Q: The target is an HTH gntR-type domain-containing protein, possibly just one domain of it, and the binder is an 89-residue miniprotein.

Target: MEWEPDVPRWKQVYAVVEGRIADGTYPPGSQLPGVLAIQSEFGIAQMTARRVLTELRTAGLAQMHPGVGTFVSELPAQPK

Starting binder: PSEEEIRRKAKNDAISSMKDVIFDIKEYLEKLAKGEADPKEAKIIIKDYEQARKKAMAFMEKYPGDEEVEKNFKRLLEAFEEFIEKISQ

Modelled complex:
Amino acid sequence: MEWEPDVPRWKQVYAVVEGRIADGTYPPGSQLPGVLAIQSEFGIAQMTARRVLTELRTAGLAQMHPGVGTFVSELPAQPK
Amino acid sequence: PSEEEIRRKAKNDAISSMKDVIFDIKEYLEKLAKGEADPKEAKIIIKDYEQARKKAMAFMEKYPGDEEVEKNFKRLLEAFEEFIEKISQ
């Protein structure tokens, strides 16, 4: 992956994961890769990977199930 | 892959890693000032800092005199010094 040097890498990884949610690679209700899997795929540090998942949850695209993992939200319904 | 391409990717990775840590430090210090900081995140930032520092030092050892990497390295050390000072109160 080619990085944009003036953009935080968490934002760039967030965009990739968001796109995979949107195109169905990660379907509603499915489990997202965890922190370690994100680190391994993208070669980023732990806090950077944690931020990707935190921001997806804040945006309503994902939900954390404690002790289990982070999952794509089942009903984005629409807000639009 | 050419030597130029290998250097470019290593440089980009080193700089991006340092900027990510600088960003995370700034975000943490803002939360700390609001009383909202999570101490577990501070421990993660310390580990990420050490990895970014080692990567930047390895790059500068192999490719000395790169002003952009050296500038970002100075910024990383300064950010981390402030970080440690603030979390150590």

How does the binder sit?

A: Its first helix runs past the target's E2, W3, R9, W10, M47 and R51, while its second meets target A45, Q46, M47 and R50. Every structure and binding effect here is computed, not measured.

Q: Binder K19 only grazes target P5. Is the target predicted to be bound less tightly after K19Y?

A: Yes, much less tightly. No reliable bound arrangement emerges, which so slight an original contact does not explain.

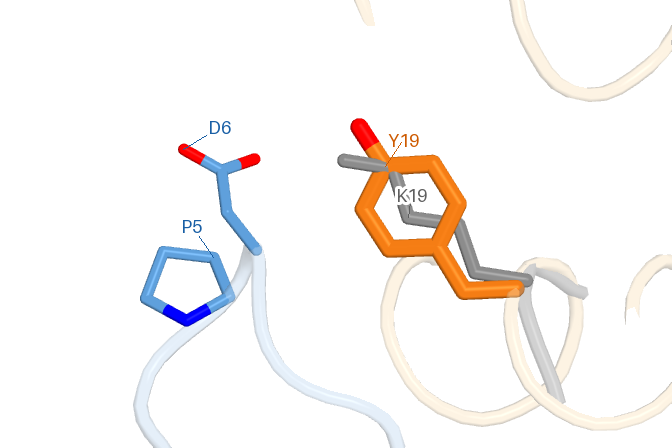
K19Y overlaid on the parent's pose near target P5 and D6, with the old side chain gray, the new one orange and target residues blue. The close-ups each come from a single predicted structure, whose polar contacts are dashed; the text goes by what most predictions agree on, which may be fewer bonds.

Q: Binder F23 rests on target W10 and R51. Does F23E strengthen the predicted hold?

A: Yes, it does. E23 lies against target P8 and forms a salt bridge with R51, so complementary charge may help, although binder D24 loses its own bridge to that arginine and D13 and S17 lose their bonds to target R9. This variant becomes the parent.

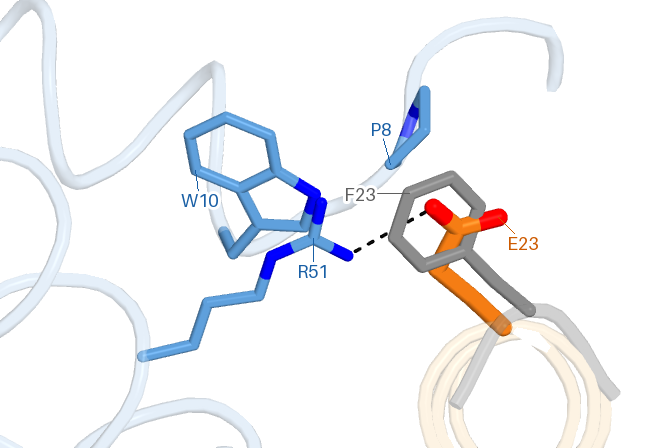
F23E with target P8, W10 and R51.

Q: Binder I44 packs against target Q46 and M47. Should I44A bind worse than the parent?

A: Yes, far worse in the prediction, with no convincing docked structure. Alanine probably leaves too little side chain to cover that surface.

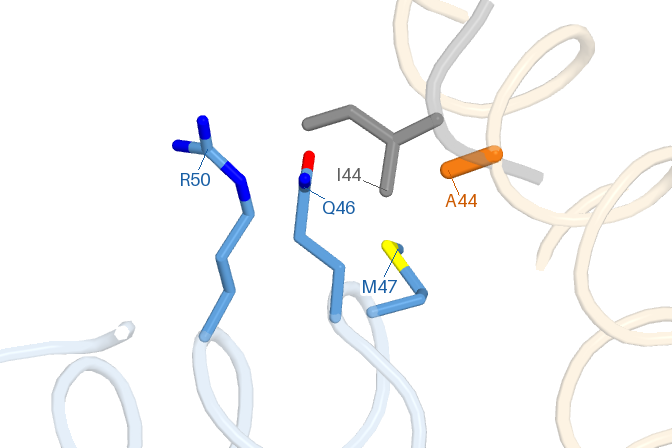
I44A with target Q46, M47 and R50.

Q: Binder S16 rests on target R9, S17 brushes it, and D24 touches target M47 and hydrogen-bonds to T48. Is looser binding expected after S16Y+S17F+D24N?

A: No, much tighter. Y16 spreads across target W3, P5 and R9, F17 covers target I44 and A45, and N24 still meets M47 and T48. The rings plausibly bury surface that serines cannot reach, though no replacement can be credited alone. All three carry forward in the new parent.

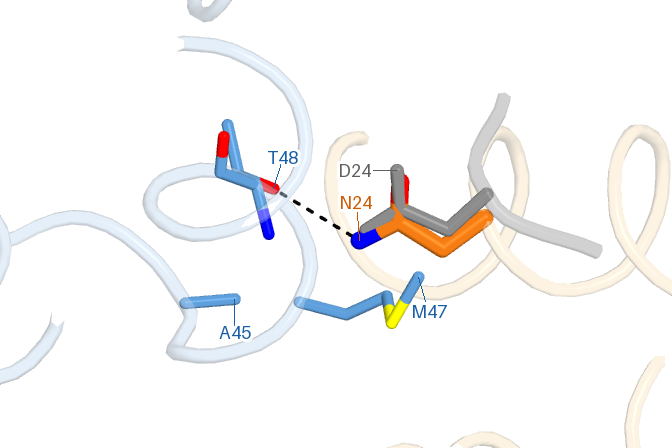
D24N with target A45, M47 and T48.

Q: Binder D20 pairs with target R9 and bonds to the A45 backbone, binder E41 meets target M47 and R50, and binder D48 bonds to the Q46 and M47 backbone. Does D20S+E41W+D48E improve predicted binding?

A: No, it gets much weaker, and the binder's placement becomes uncertain. Removing the charges facing target R9 and R50 is a possible cause.

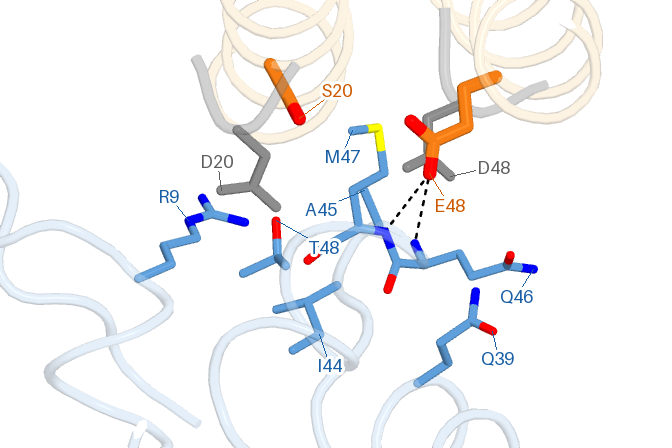
D48E and D20S with target R9 and the stretch from I44 to T48.

Q: Binder I44 now touches target Q46, M47 and R50. Would I44L be expected to bind worse than the parent?

A: Yes, far worse. Leucine keeps Q46 and M47 but misses R50, and binder I45 comes off M47. The two side chains are the same size, so branching seems to matter.

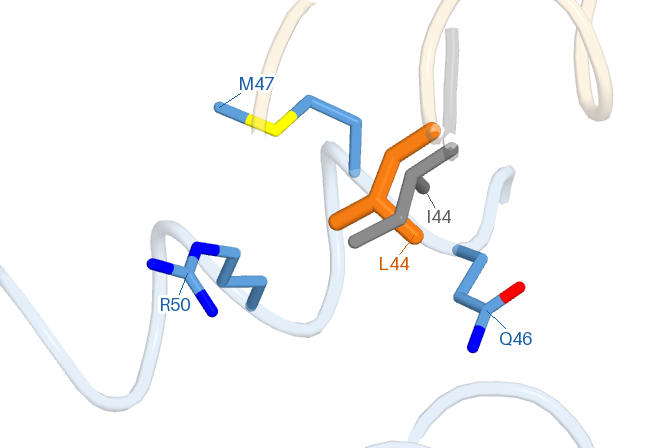
I44L with target Q46, M47 and R50.

Q: Binder D20 and E27 pair with target R9 and R51 respectively, and binder D48 holds the target backbone. Is the modelled grip looser after D20L+E27A+D48S?

A: Yes, much looser, and no dependable complex is found. Three carboxylates vanish together, presumably leaving the arginines and backbone short of partners.

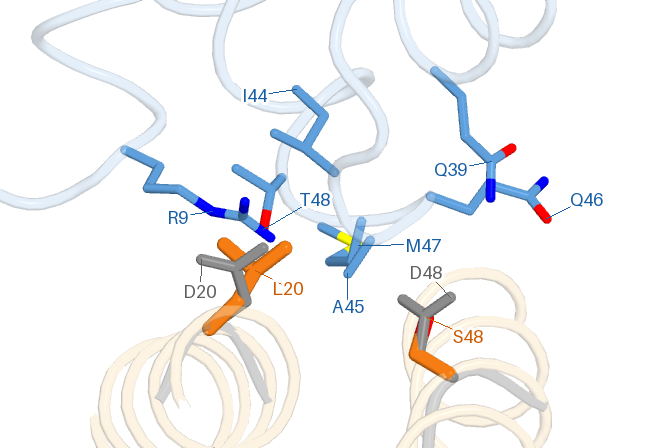
D48S and D20L overlaid on the parent's pose, with target R9 and I44 through T48.

Q: Binder E23 by now only skims target P8 and R51, E41 pairs with target R50, and binder I44 covers Q46, M47 and R50. Does E23I+E41D+I44M strengthen predicted binding?

A: No, it weakens greatly. I23 makes no lasting contact, while D41 keeps the salt bridge and M44 the same neighbors. Binder D38 loses its bridge to R50 and D20 its packing on target A45 and T48, suggesting an altered fit.

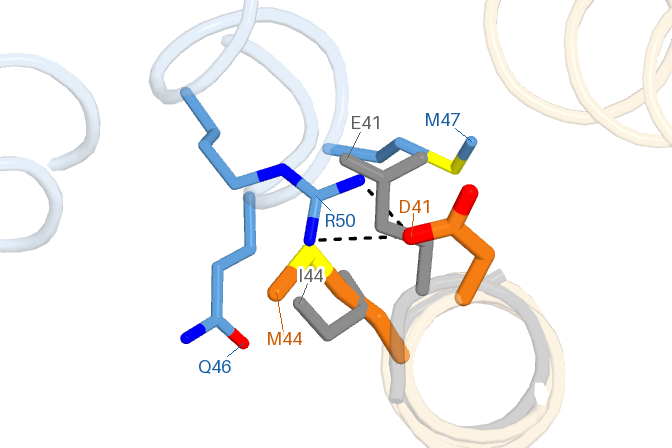
I44M and E41D with target Q46, M47 and R50.

Q: Binder F17 covers target I44 and A45, E27 pairs with target R51, and binder I45 touches M47. Should F17Q+E27F+I45L bind worse than the parent?

A: Yes, far worse by prediction. Q17 merely brushes target R9, F27 meets R51 without a charge, and L45 stays on M47. The lost nonpolar cover and salt bridge may both contribute.

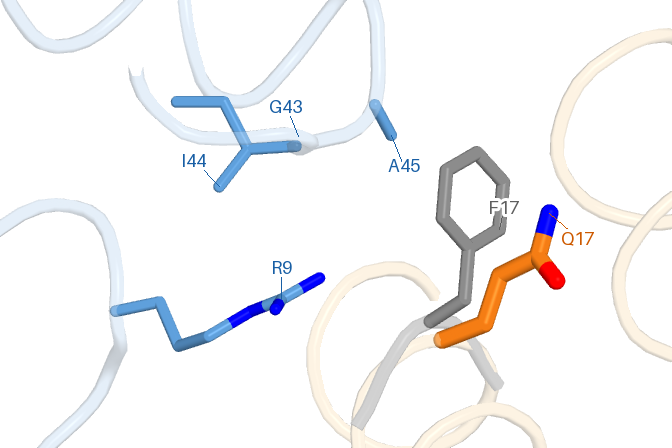
F17Q with target R9, G43, I44 and A45.

Q: Binder Y16 lies on target W3, P5 and R9, F17 on target I44 and A45, and N24 on M47 and T48. Will modelled binding be less tight after Y16F+F17Q+N24E?

A: Yes, much less. F16 and E24 keep their predecessors' partners, but Q17 again leaves its patch, making it a suspect. Binder D38 and E41 also lose their bridges to target R50.

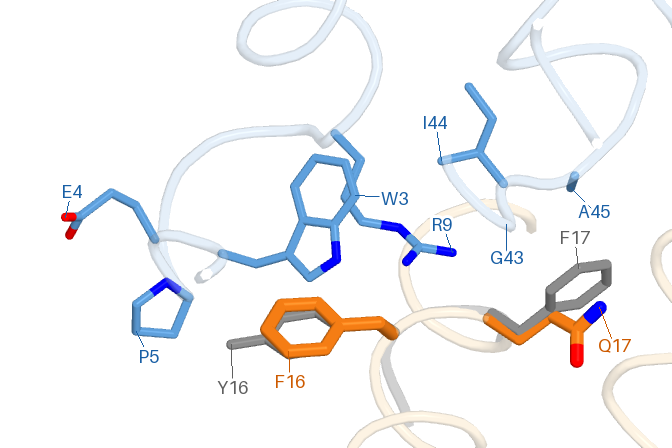
Y16F and F17Q with target W3, P5, R9, I44 and A45.

Q: Does I44N, at the binder position touching target Q46, M47 and R50, strengthen the predicted hold?

A: No, it is much weaker, without a trustworthy bound position. A polar amide likely suits the methionine's greasy surface poorly.

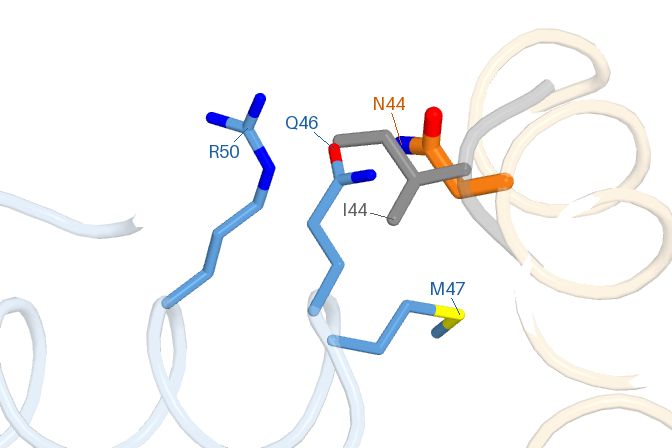
I44N with target Q46, M47 and R50.

Q: Binder E23 has only faint contact with target P8 and R51. Is the reversion E23F expected to bind worse than the parent?

A: Yes, far worse. F23 rests on P8, while binder D38 and E41 lose their bridges to target R50. Glutamate's benefit may be indirect, through how the binder seats.

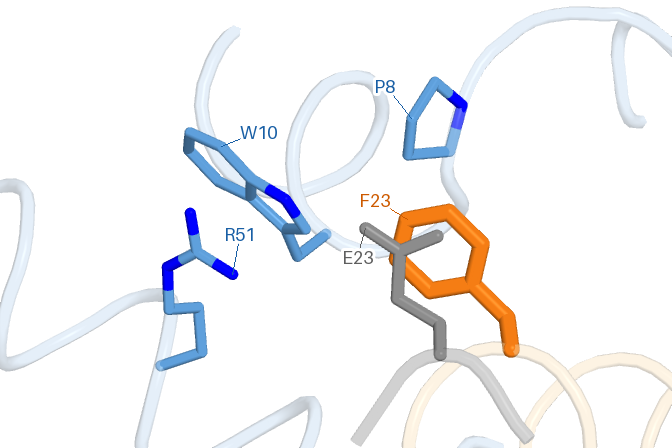
E23F with target P8, W10 and R51.

Q: Binder D20 engages target R9, A45 and T48, E27 pairs with target R51, and binder D48 bonds to the target backbone. Does the prediction show looser binding after D20E+E27R+D48E?

A: Yes, much looser. Both glutamates keep the aspartates' polar bonds, but R27, despite pairing with target E55, puts positive charge beside R51. Repulsion may contribute, as may the longer acids, since binder F17 loses target I44 and binder I45 loses M47.

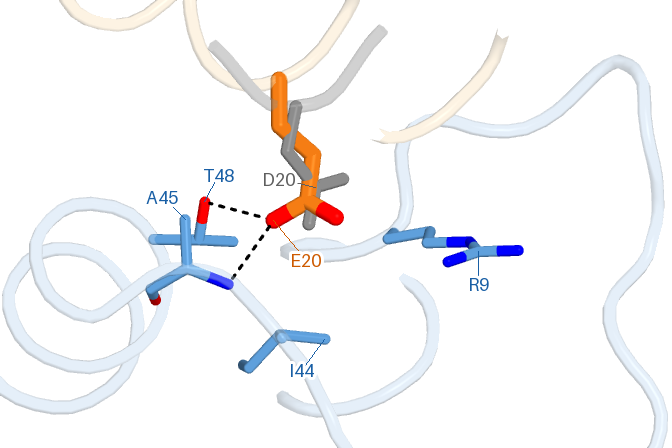
D20E with target R9, I44, A45 and T48.

Q: Binder Y16 and F17 cover target W3, P5, R9, I44 and A45, while binder K74 has no stable contact. Does Y16Q+F17M+K74L improve the computed binding?

A: No, it falls sharply, and the docking is unresolved. Losing both rings is the likeliest reason, though K74L is not tested separately.

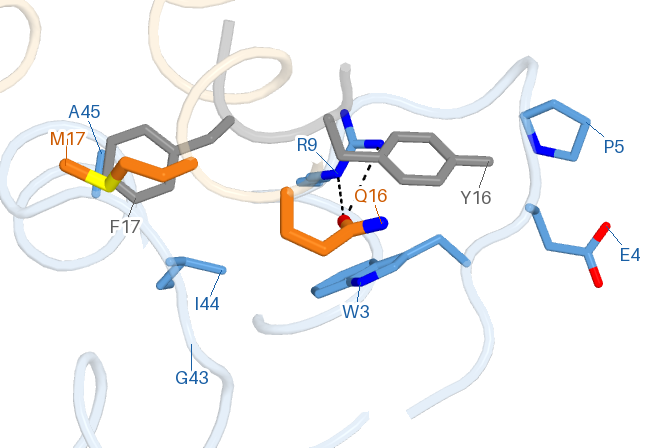
Y16Q and F17M with target W3, P5, R9, I44 and A45.

Q: Binder R7 makes no consistent contact, Y16 spans target W3, P5 and R9, and E27 pairs with target R51. Should R7Y+Y16N+E27D bind worse than the parent?

A: Yes, it is predicted to be worse. Y7 stays unengaged, N16 touches only W3, and D27 hardly reaches R51. The shorter side chains apparently give up useful contact.

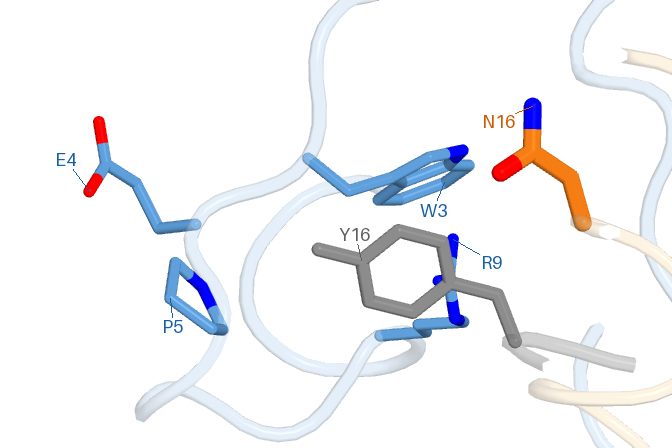
Y16N with target W3, E4, P5 and R9.

Q: Binder F17 sits on target I44 and A45, and binder E27 and E41 pair with target R51 and R50. Is a less tight complex predicted after F17A+E27P+E41Y?

A: Yes, far less tight. A17 and P27 scarcely touch the target, and Y41 packs on M47 and R50 without a salt bridge. Proline may also distort the helix.

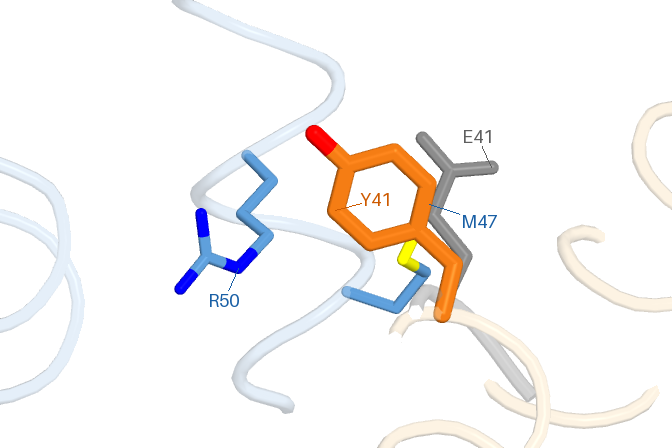
E41Y with target M47 and R50.

Q: Binder Y16 rests on target W3, P5 and R9, E41 on M47 and R50, and binder D48 on A45 and Q46. Does Y16W+E41G+D48E strengthen predicted binding?

A: No, it is much weaker, with no credible placement. Added bulk, a lost acid and a lengthened one could each be responsible.

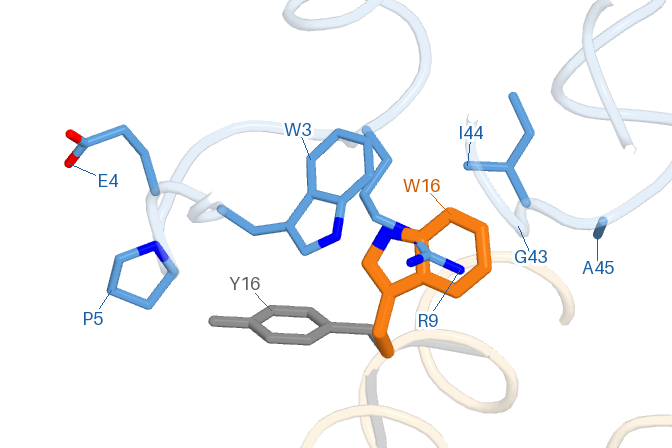
Y16W overlaid on the parent's pose, with target W3, P5 and R9.

Q: Binder E23 just reaches target P8 and R51. Would E23D be expected to bind worse than the parent?

A: Yes, far worse. D23 has no persistent contact, and binder D20 loses target A45 and T48. Charge alone seems insufficient, so glutamate's reach may matter, though its faint contacts hardly explain the size of the drop.

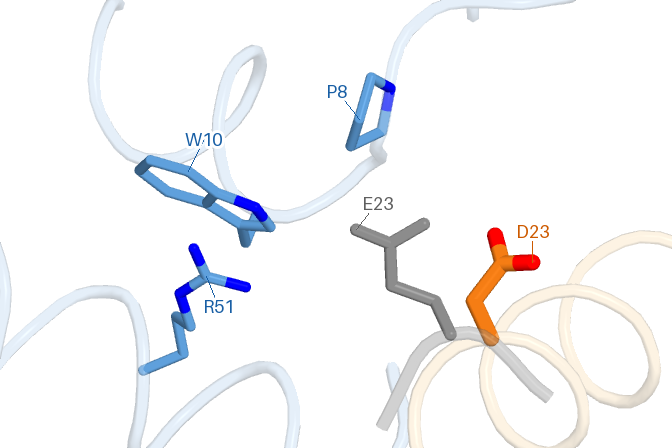
E23D with target P8, W10 and R51.

Q: Binder Y16 covers target W3, P5 and R9, N24 meets M47 and T48, and binder I45 touches M47. Will predicted binding loosen after Y16V+N24W+I45Y?

A: Yes, greatly. W24 adds target W10 and R51, and Y45 keeps M47, but V16 retains only R9 and binder D20 loses target A45 and T48. The extra bulk may displace better contacts.

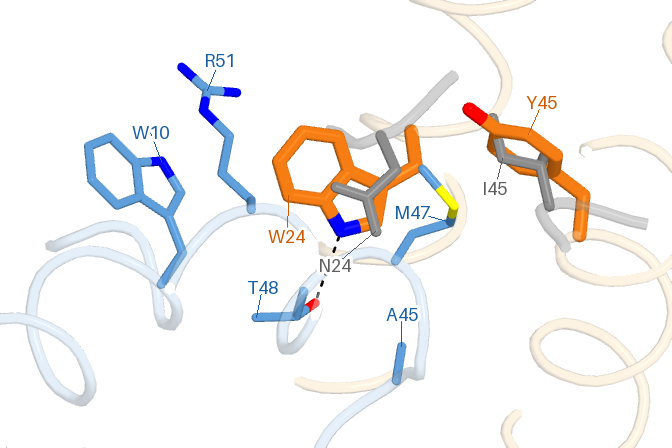
N24W and I45Y with target W10, A45, M47, T48 and R51.

Q: Which design comes out best?

A: The one carrying S16Y+S17F+F23E+D24N, predicted to bind far better than the start, with a confidently modelled interface.

Final binder: PSEEEIRRKAKNDAIYFMKDVIENIKEYLEKLAKGEADPKEAKIIIKDYEQARKKAMAFMEKYPGDEEVEKNFKRLLEAFEEFIEKISQ

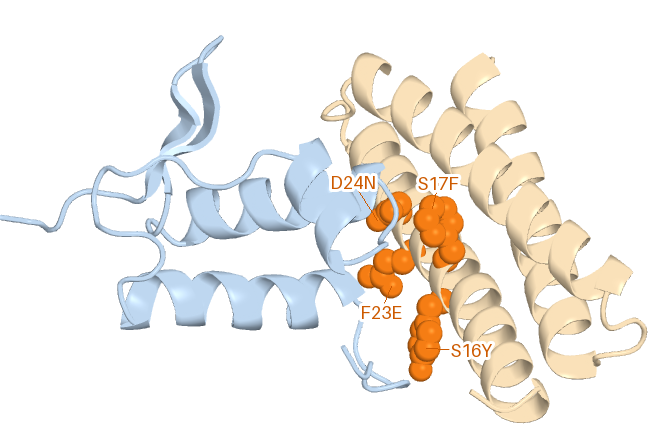
The final complex, target pale blue and binder pale orange, with side chains that differ from the start as orange spheres.

Q: What does this target want from a binder?

A: The predictions favor nonpolar cover combined with well-placed acids. Binder Y16 supplies a ring over target W3, P5 and R9, and F17 another over target I44 and A45. Binder I44 and I45 cover target M47, and binder N24 hydrogen-bonds to target T48. Among the binder's acids, D20 faces target R9, E27 faces R51, D38 and E41 face R50, and D48 takes hydrogen bonds from the Q46 and M47 backbone.

Single replacements give the firmest guidance: keep isoleucine at binder position 44 over alanine, leucine or asparagine, keep glutamate at 23 over phenylalanine or aspartate, and avoid tyrosine at 19. Less certainly, because the changes come in groups, the predictions disfavor removing the rings at 16 and 17 or neutralizing, reversing or resizing the interface acids that remain.